The target is an arsenate reductase family protein.

Target sequence: MTPLFLQYPACSTCQKAKKWLIENNIEYTNRLIVEDNPTVEELKAWIPRSGLPIKKFFNTSGLVYKELKLSEKLPSMTEEEQIALLATNGKLVKRPLVVTDSFVLVGFKPDEWEKLK

Starting minibinder sequence: NKLEKEIEKLAKKMKKLVLEWAPENLSPEMKEILKKGMKTEEEYDYVMEFIEEAAKKKGKEKEFEEFLKEYLKVKMKEIDEEEEEEEEEKKRQ

Backbone model:
Amino acid sequence: MTPLFLQYPACSTCQKAKKWLIENNIEYTNRLIVEDNPTVEELKAWIPRSGLPIKKFFNTSGLVYKELKLSEKLPSMTEEEQIALLATNGKLVKRPLVVTDSFVLVGFKPDEWEKLK
Amino acid sequence: NKLEKEIEKLAKKMKKLVLEWAPENLSPEMKEILKKGMKTEEEYDYVMEFIEEAAKKKGKEKEFEEFLKEYLKVKMKEIDEEEEEEEEEKKRQ
Repeated sequence: MTPLFLQYPACSTCQKAKKWLIENNIEYTNRLIVEDNPTVEELKAWIPRSGLPIKKFFNTSGLVYKELKLSEKLPSMTEEEQIALLATNGKLVKRPLVVTDSFVLVGFKPDEWEKLK
Repeated sequence: NKLEKEIEKLAKKMKKLVLEWAPENLSPEMKEILKKGMKTEEEYDYVMEFIEEAAKKKGKEKEFEEFLKEYLKVKMKEIDEEEEEEEEEKKRQ
């Protein structure tokens, strides 16, 4: 279906990704990842669909991640606890995300994003 | 050259906003970034998140939104220039 593009406008990587989508004529539904953050149910579906470990969904360079000292705490948390944590604050979630029926892309990587063409 | 001046002005304003809106709660990491200057996209994003949170605490959301428009204008010019340079490098190879 139409890809769901989750982004944070103040993030320059998200601006790069948005420009890439437009230049390649890829239609998408826009979603503000901070203001309309992913839910627990969505993350439970998206993480397996990405084929990536749950840690890749964390915004490890972000303010909230660092303030909560998650680099130290994540190893002792279950996946269920990590998903619950991600759902509390959109600033914790790695952006941009693209969600489709068959795959999920995490972070902007043009070579991986070729799948959207 | 003109874009470099715009980036320098942007960085100076970012530092000014950090110091005006949250002078007492700077982490060692933030202090180091402001001293050395932002060097990476991740550092720019990190400082912008900090400014946004500080603006919320001070009731300066409208002022932040105005600055965000200015910030994105400059960042989009930077992105465009990087793409032109990458295209020229490919042609040389």

Nothing here is measured in a lab: all structures are computed, and every effect on binding is a prediction.

With E41D+L68I, the binder is predicted to form its complex about as readily as the starting design, which remains the incumbent. Both replacements preserve the existing chemistry. The shorter acid at binder position 41 still pairs with target K16, and isoleucine at 68 rests against target A10 as leucine does.

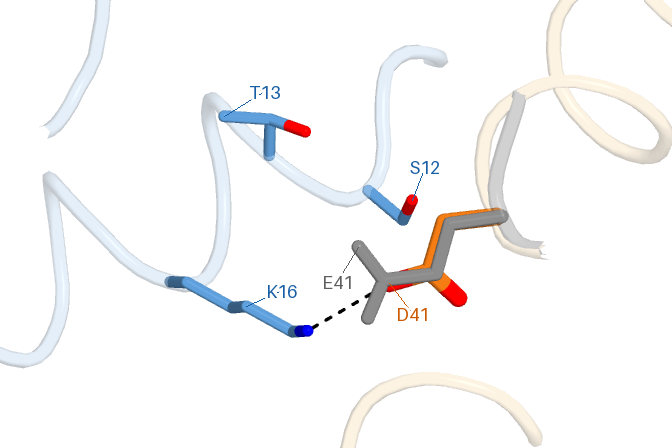
E41D near target S12, T13 and K16, with the old side chain in gray, the new one in orange and target residues in blue. Throughout, dashed lines are the polar contacts of just the one model drawn; the text follows the consensus of the predictions, so the two can differ.

Introduced into the incumbent, E78K+E82M is a neutral change for predicted binding and is not kept. Binder position 78 has no lasting contact with either side chain. M82 gives up a salt bridge to target K16, and binder E83 loosens against target K19, so these contacts on helix 4 appear dispensable.

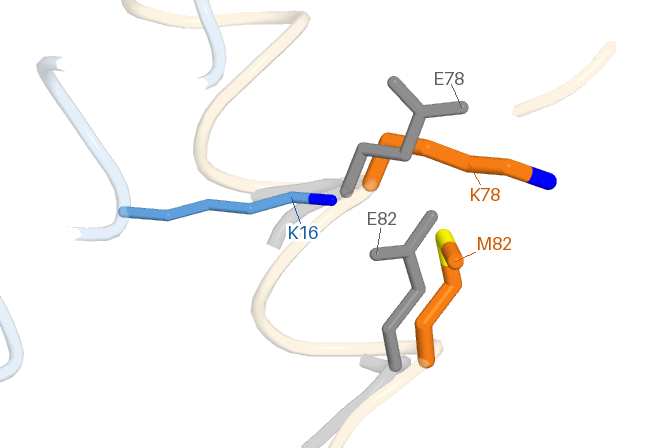
E82M and E78K with target K16.

The E41I+E49Q+M76K variant is expected to bind far more loosely than the incumbent and is dropped. It has no reliable placement on the target, so only the old contacts can be read. Binder E41 pairs with target K16, and M76 lies against target Q15. Binder E49 touches target Y8 and L63, hydrogen bonds to N59 and the L63 backbone, and pairs with R95. Removing two acids and adding a lysine plausibly suits this basic surface poorly, though the replacements cannot be separated.

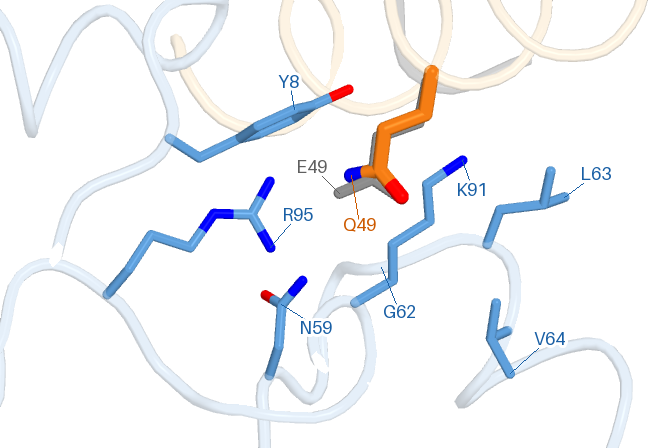
E49Q among target Y8, N59, L63, K91 and R95.

Judged against the incumbent, E52V+E53M confers diminished predicted binding and is set aside. Binder E52 lies against target Y8 and hydrogen bonds to it, whereas valine only grazes the ring. Both old glutamates also pair with target K91. A new contact between binder M53 and target L63, and a new hydrogen bond from binder D45 to target S12, apparently do not cover the losses.

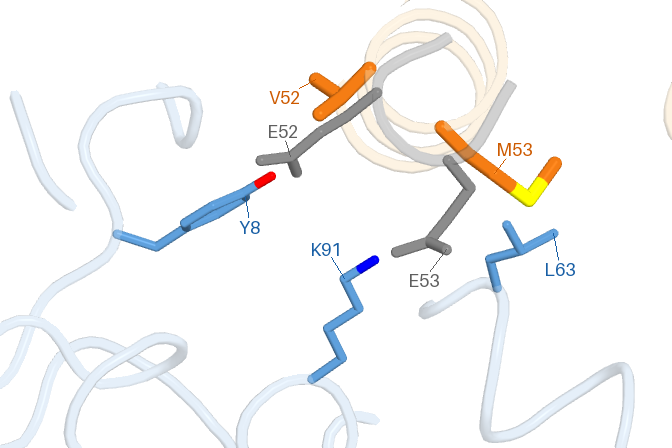
E52V and E53M beside target Y8, L63 and K91.

The E29Q+Y46K variant is modelled to engage the target far less strongly, and the incumbent stays. No dependable complex emerges. In the incumbent, binder E29 pairs with target K66, while the Y46 ring covers target G62, L63 and K66. Together the replacements remove an acid and an aromatic surface and put a positive charge near that lysine, a likely mismatch.

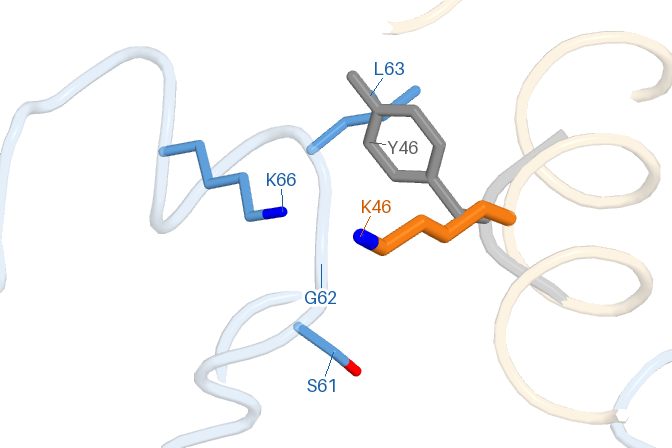
Y46K with target S61, G62, L63 and K66.

When introduced into the binder, V74I+D80K has little effect on predicted binding and is not carried forward. Binder position 74 stays clear of the target. K80 loses the aspartate's salt bridge to target K19, and binder E83 again eases away from that lysine. Tolerance of a full charge reversal suggests that this pairing contributes little.

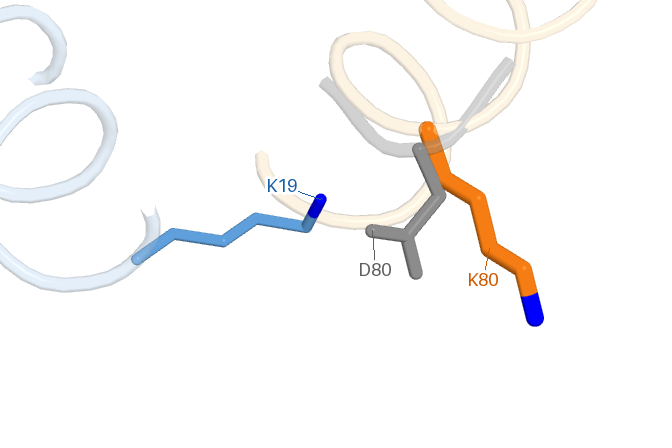
D80K with target K19.

With Y46V+E52V+E83R, the complex is predicted to form less readily, so the incumbent holds. Binder V46 touches target L63 but no longer reaches G62 or K66, and binder E49 loses its bond to the L63 backbone. V52 again lacks the hydrogen bond to target Y8 and the pairing with K91. Binder R83 gains a salt bridge to target E23 but faces the like charge of K19. Reduced contact at 46 and 52 is a plausible cause.

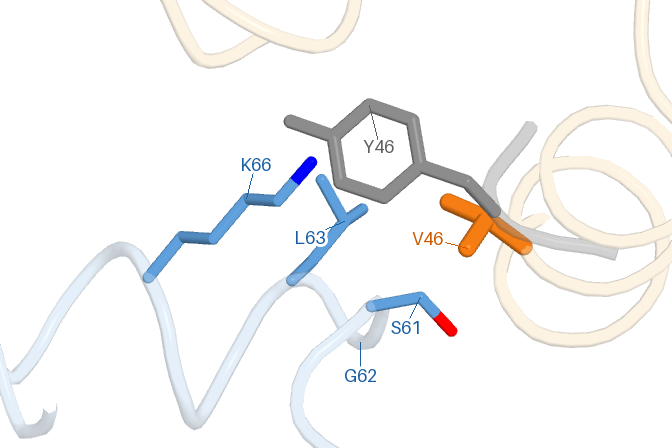
Y46V with target S61, G62, L63 and K66.

Introduced into the incumbent, E52H+F64Y is an improvement for predicted binding, and this variant becomes the incumbent. Binder H52 gives up the salt bridge to target K91 but still lies against Y8 and hydrogen bonds to it, as a polar ring can and valine cannot. Binder Y64 brushes target Y8 and A10, where phenylalanine has no steady contact. Binder D45 gains a hydrogen bond to target S12, but it also does so in both weaker E52V variants, so that bond alone does not explain the gain.

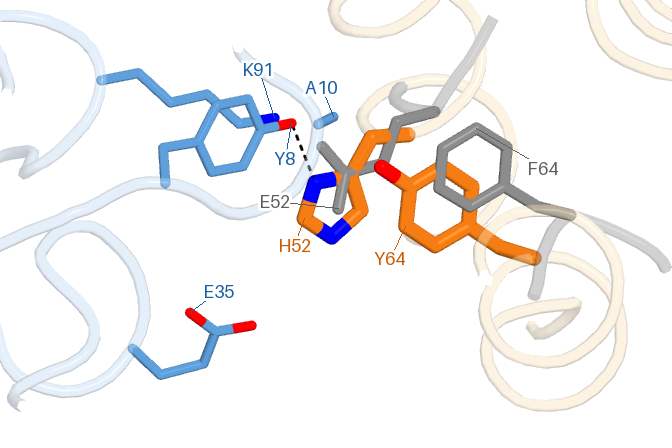
E52H and F64Y near target Y8, A10, E35 and K91.

The D45W+E49D+F50L variant is expected to be a far looser binder and is discarded. Its position on the target is uncertain. In the incumbent, binder D45 sits against target C11 and S12 and hydrogen bonds to the serine's side chain and backbone, an arrangement that bulky tryptophan is unlikely to reproduce. Binder E49 and F50 both meet target L63, and smaller side chains may fall short of it. Any of the three could be responsible.

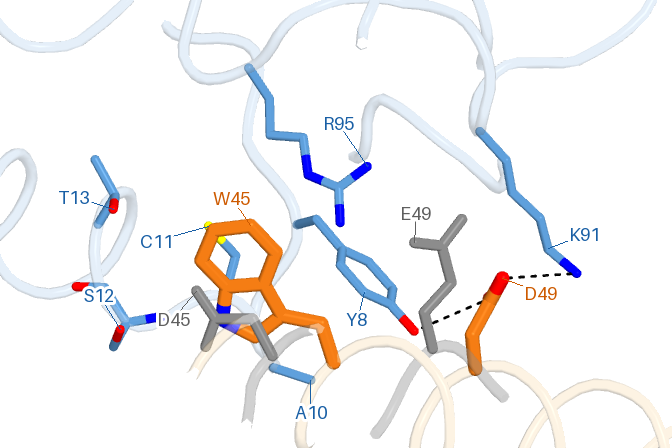
E49D and D45W with target Y8, C11, S12, K91 and R95.

Judged against the incumbent, M30V+E53I+K57E confers improved predicted binding, and all three replacements are carried forward. Binder I53 trades a salt bridge with target K91 for nonpolar contact, probably along the lysine's hydrocarbon stem. Binder positions 30 and 57 have no persistent target contact before or after. K57E may offset the negative charge lost at 53, but no variant isolates the source of the gain.

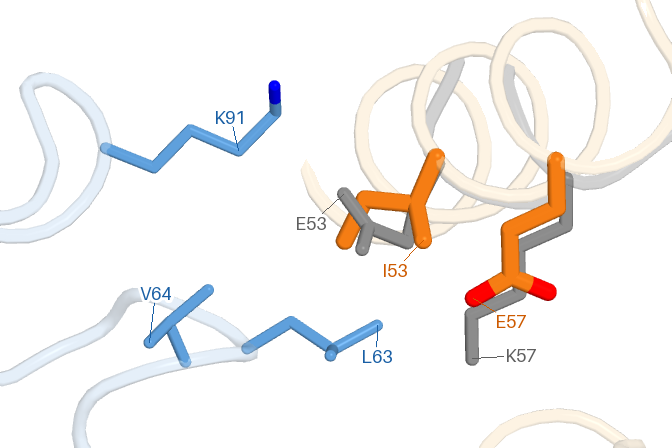
E53I and K57E near target L63, V64 and K91.

The E42K+Y46Q variant is modelled to engage the target far less strongly than the incumbent and is not kept. It yields no trustworthy binding arrangement. Binder E42 only skims target S61, whereas Y46 rests on target L63. This is another loss that involves removing the tyrosine, which suggests that the ring matters, although the added positive charge at 42 may contribute.

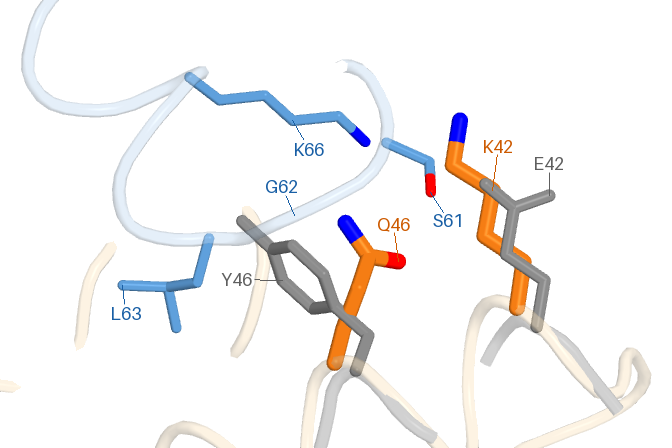
Y46Q and E42K, with the variant laid onto the earlier design's pose, near target S61, G62, L63 and K66.

When introduced into the binder, E65G+E83V leaves predicted binding about the same, and the incumbent is retained. Binder G65 removes a like-charge approach to target E35. Binder V83 still touches target K19, losing both the salt bridge to it and the repulsion from target E23. These changes may cancel, or may each be small.

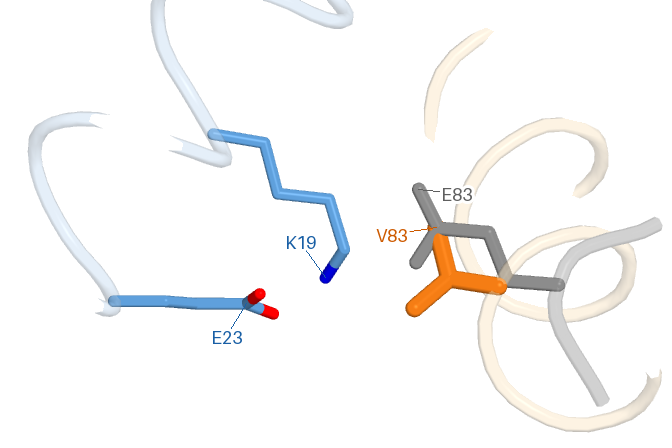
E83V beside target K19 and E23.

With H52E+L72Q+K75T, the complex is predicted to form less readily, and the variant is dropped. Binder E52 keeps the contacts with target Y8 and regains the K91 salt bridge. Binder Q72 hydrogen bonds to the backbone of target P9 but leaves Q15, to which T75 now bonds, and binder L68 also reaches target P9. These mostly added contacts do not explain the decline, though it agrees with a preference for histidine at 52.

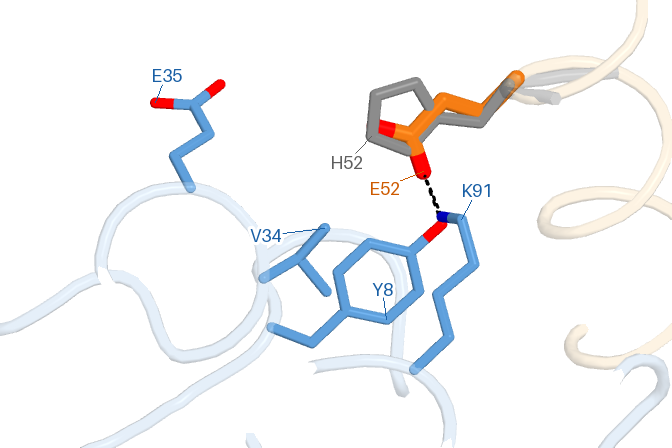
H52E among target Y8, V34, E35 and K91.

Introduced into the incumbent, S27G+E49V is a large setback for predicted binding and is not adopted. Binder S27, in a loop, makes only a glancing contact with target E67, which glycine loses. In this incumbent, binder E49 touches target L63 and K91 and pairs with R95. Valine touches target Y8 and K91 but loses L63 and the salt bridge. Glutamine, aspartate and valine at 49 all accompany large losses, suggesting that both length and charge matter, though none is tested alone.

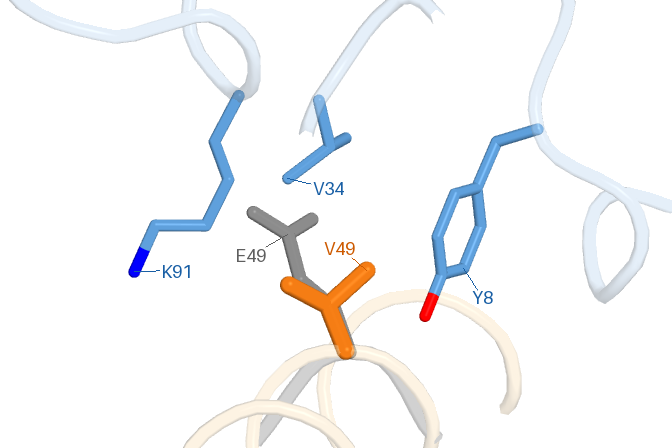
E49V, with the old binder laid onto the new pose, near target Y8, V34 and K91.

The E41A+E42D variant is expected to bind more loosely, so the incumbent stays. Binder A41 loses the salt bridge to target K16 and most of the contact with S12, while D42 loses only a faint contact with target S61. Since the earlier aspartate at 41 keeps the bridge and is tolerated, the missing acid is the likelier cause.

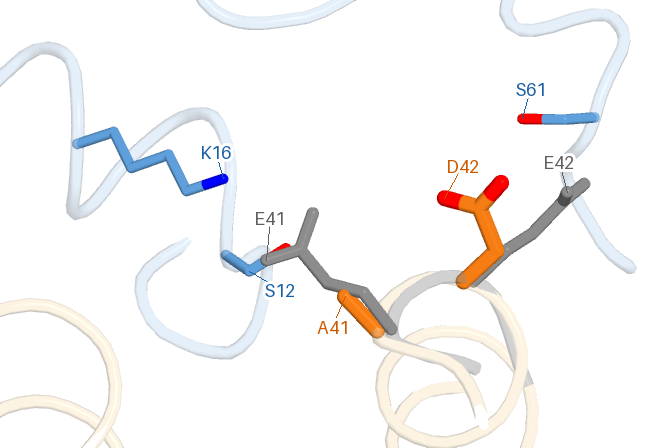
E41A and E42D with target S12, K16 and S61.

Judged against the incumbent, E42V+D45T+H52Y confers greatly diminished predicted binding and is discarded. The binder shifts on the target: V42 meets target E67 and L68, T45 meets target L68 and N89, and Y52 meets target E81 and A84. The hydrogen bonds to target S12 and Y8 disappear, along with binder E41's bridge to target K16 and the contacts of E49 with L63 and I53 with K91. The new contacts seem to reflect displacement more than a good fit.

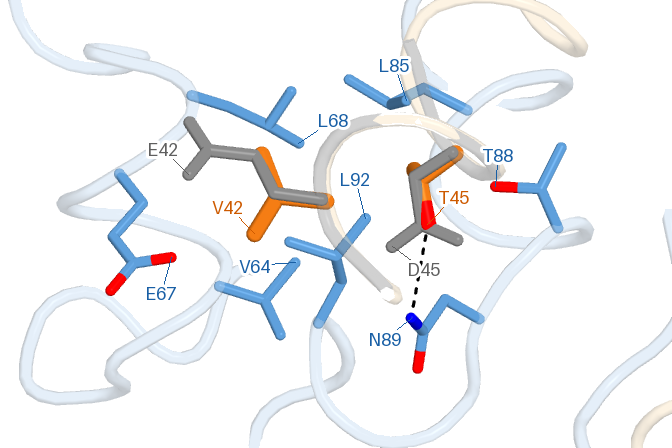
D45T and E42V, with the old binder laid onto the new pose, near target E67, L68 and N89.

The K36R+E42S+L72Q variant is modelled to engage the target about as strongly as the incumbent, which is retained. Binder position 36 stays out of contact, and S42 gives up the slight touch on target S61. Binder Q72 keeps leucine's contacts with target P9 and Q15 and adds a hydrogen bond to the P9 backbone, while binder L68 again reaches that proline. The extra bond brings no evident net gain here.

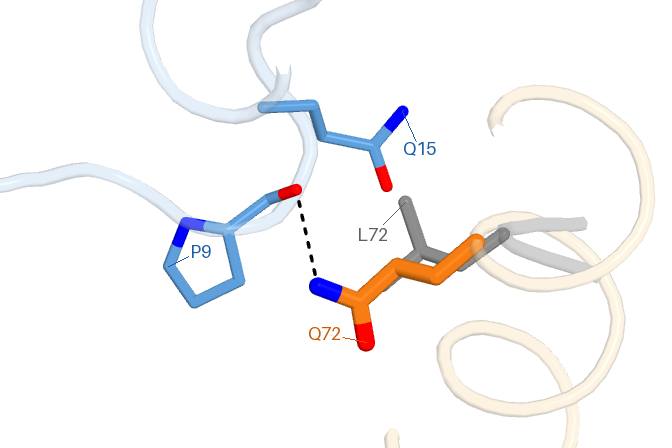
L72Q beside target P9 and Q15.

When introduced into the binder, K56E+L72Q improves predicted binding, and the variant becomes the incumbent. Binder K56 has no stable target contact, whereas E56 forms a salt bridge with target K91, which binder H52 now also touches. Binder Q72 bonds to the backbone of target P9 and makes a backbone hydrogen bond with Q15, and binder L68 gains contact with P9. Binder E49 exchanges its bridge to target R95 for a bond to the V64 backbone. Because L72Q also appears in a weaker and an unchanged variant, K56E is the likelier contributor, though it is not isolated.

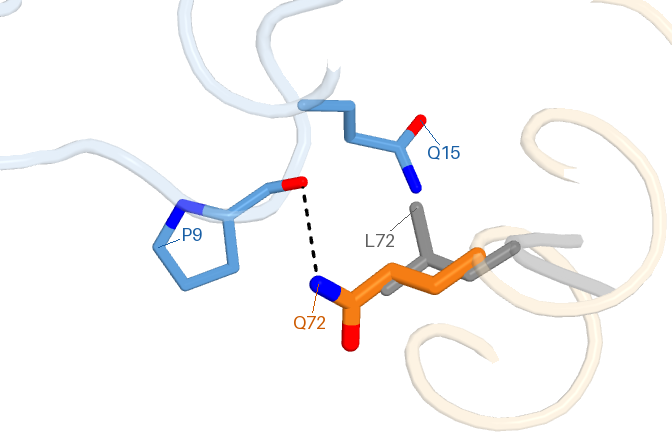
L72Q with target P9 and Q15.

This incumbent is the best design overall. It carries M30V+E52H+E53I+K56E+K57E+F64Y+L72Q, has a confidently modelled interface, and is predicted to bind far better than the starting design.

Final sequence: NKLEKEIEKLAKKMKKLVLEWAPENLSPEVKEILKKGMKTEEEYDYVMEFIHIAAEEKGKEKEYEEFLKEYQKVKMKEIDEEEEEEEEEKKRQ

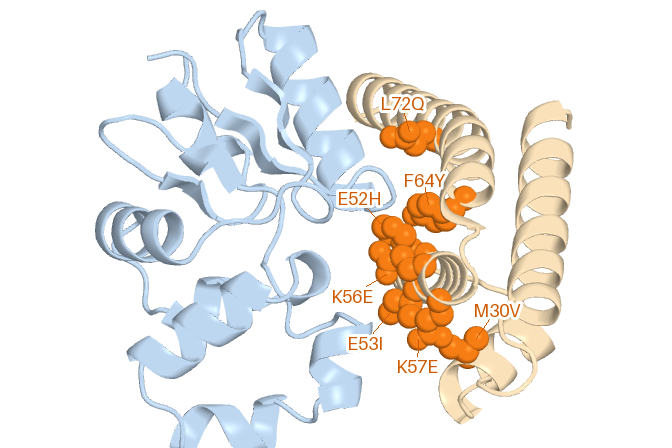
The whole final complex, with the target in pale blue, the binder in pale orange and side chains that differ from the start as orange spheres.

The predictions favor an interface carried by binder helix 3, although every step combines replacements and single-position preferences remain inferences. They favor an acid at 41 for target K16, aspartate at 45 for target C11 and S12, and tyrosine at 46 over target L63 and K66. Glutamate at 49 suits the target backbone at L63 and V64, with binder F50 alongside on L63. Histidine at 52 suits target Y8, while isoleucine at 53 and glutamate at 56 give target K91 both nonpolar contact and an opposite charge.

Helix 4 appears more forgiving. Binder positions 68 and 72 cover target P9 and A10, with leucine or isoleucine tolerated at 68 and leucine or glutamine at 72, and the salt bridges from 80, 82 and 83 each seem expendable. The predictions disfavor removing the acid at 41, replacing D45, losing the ring at 46, shortening or neutralizing E49, and placing valine at 52.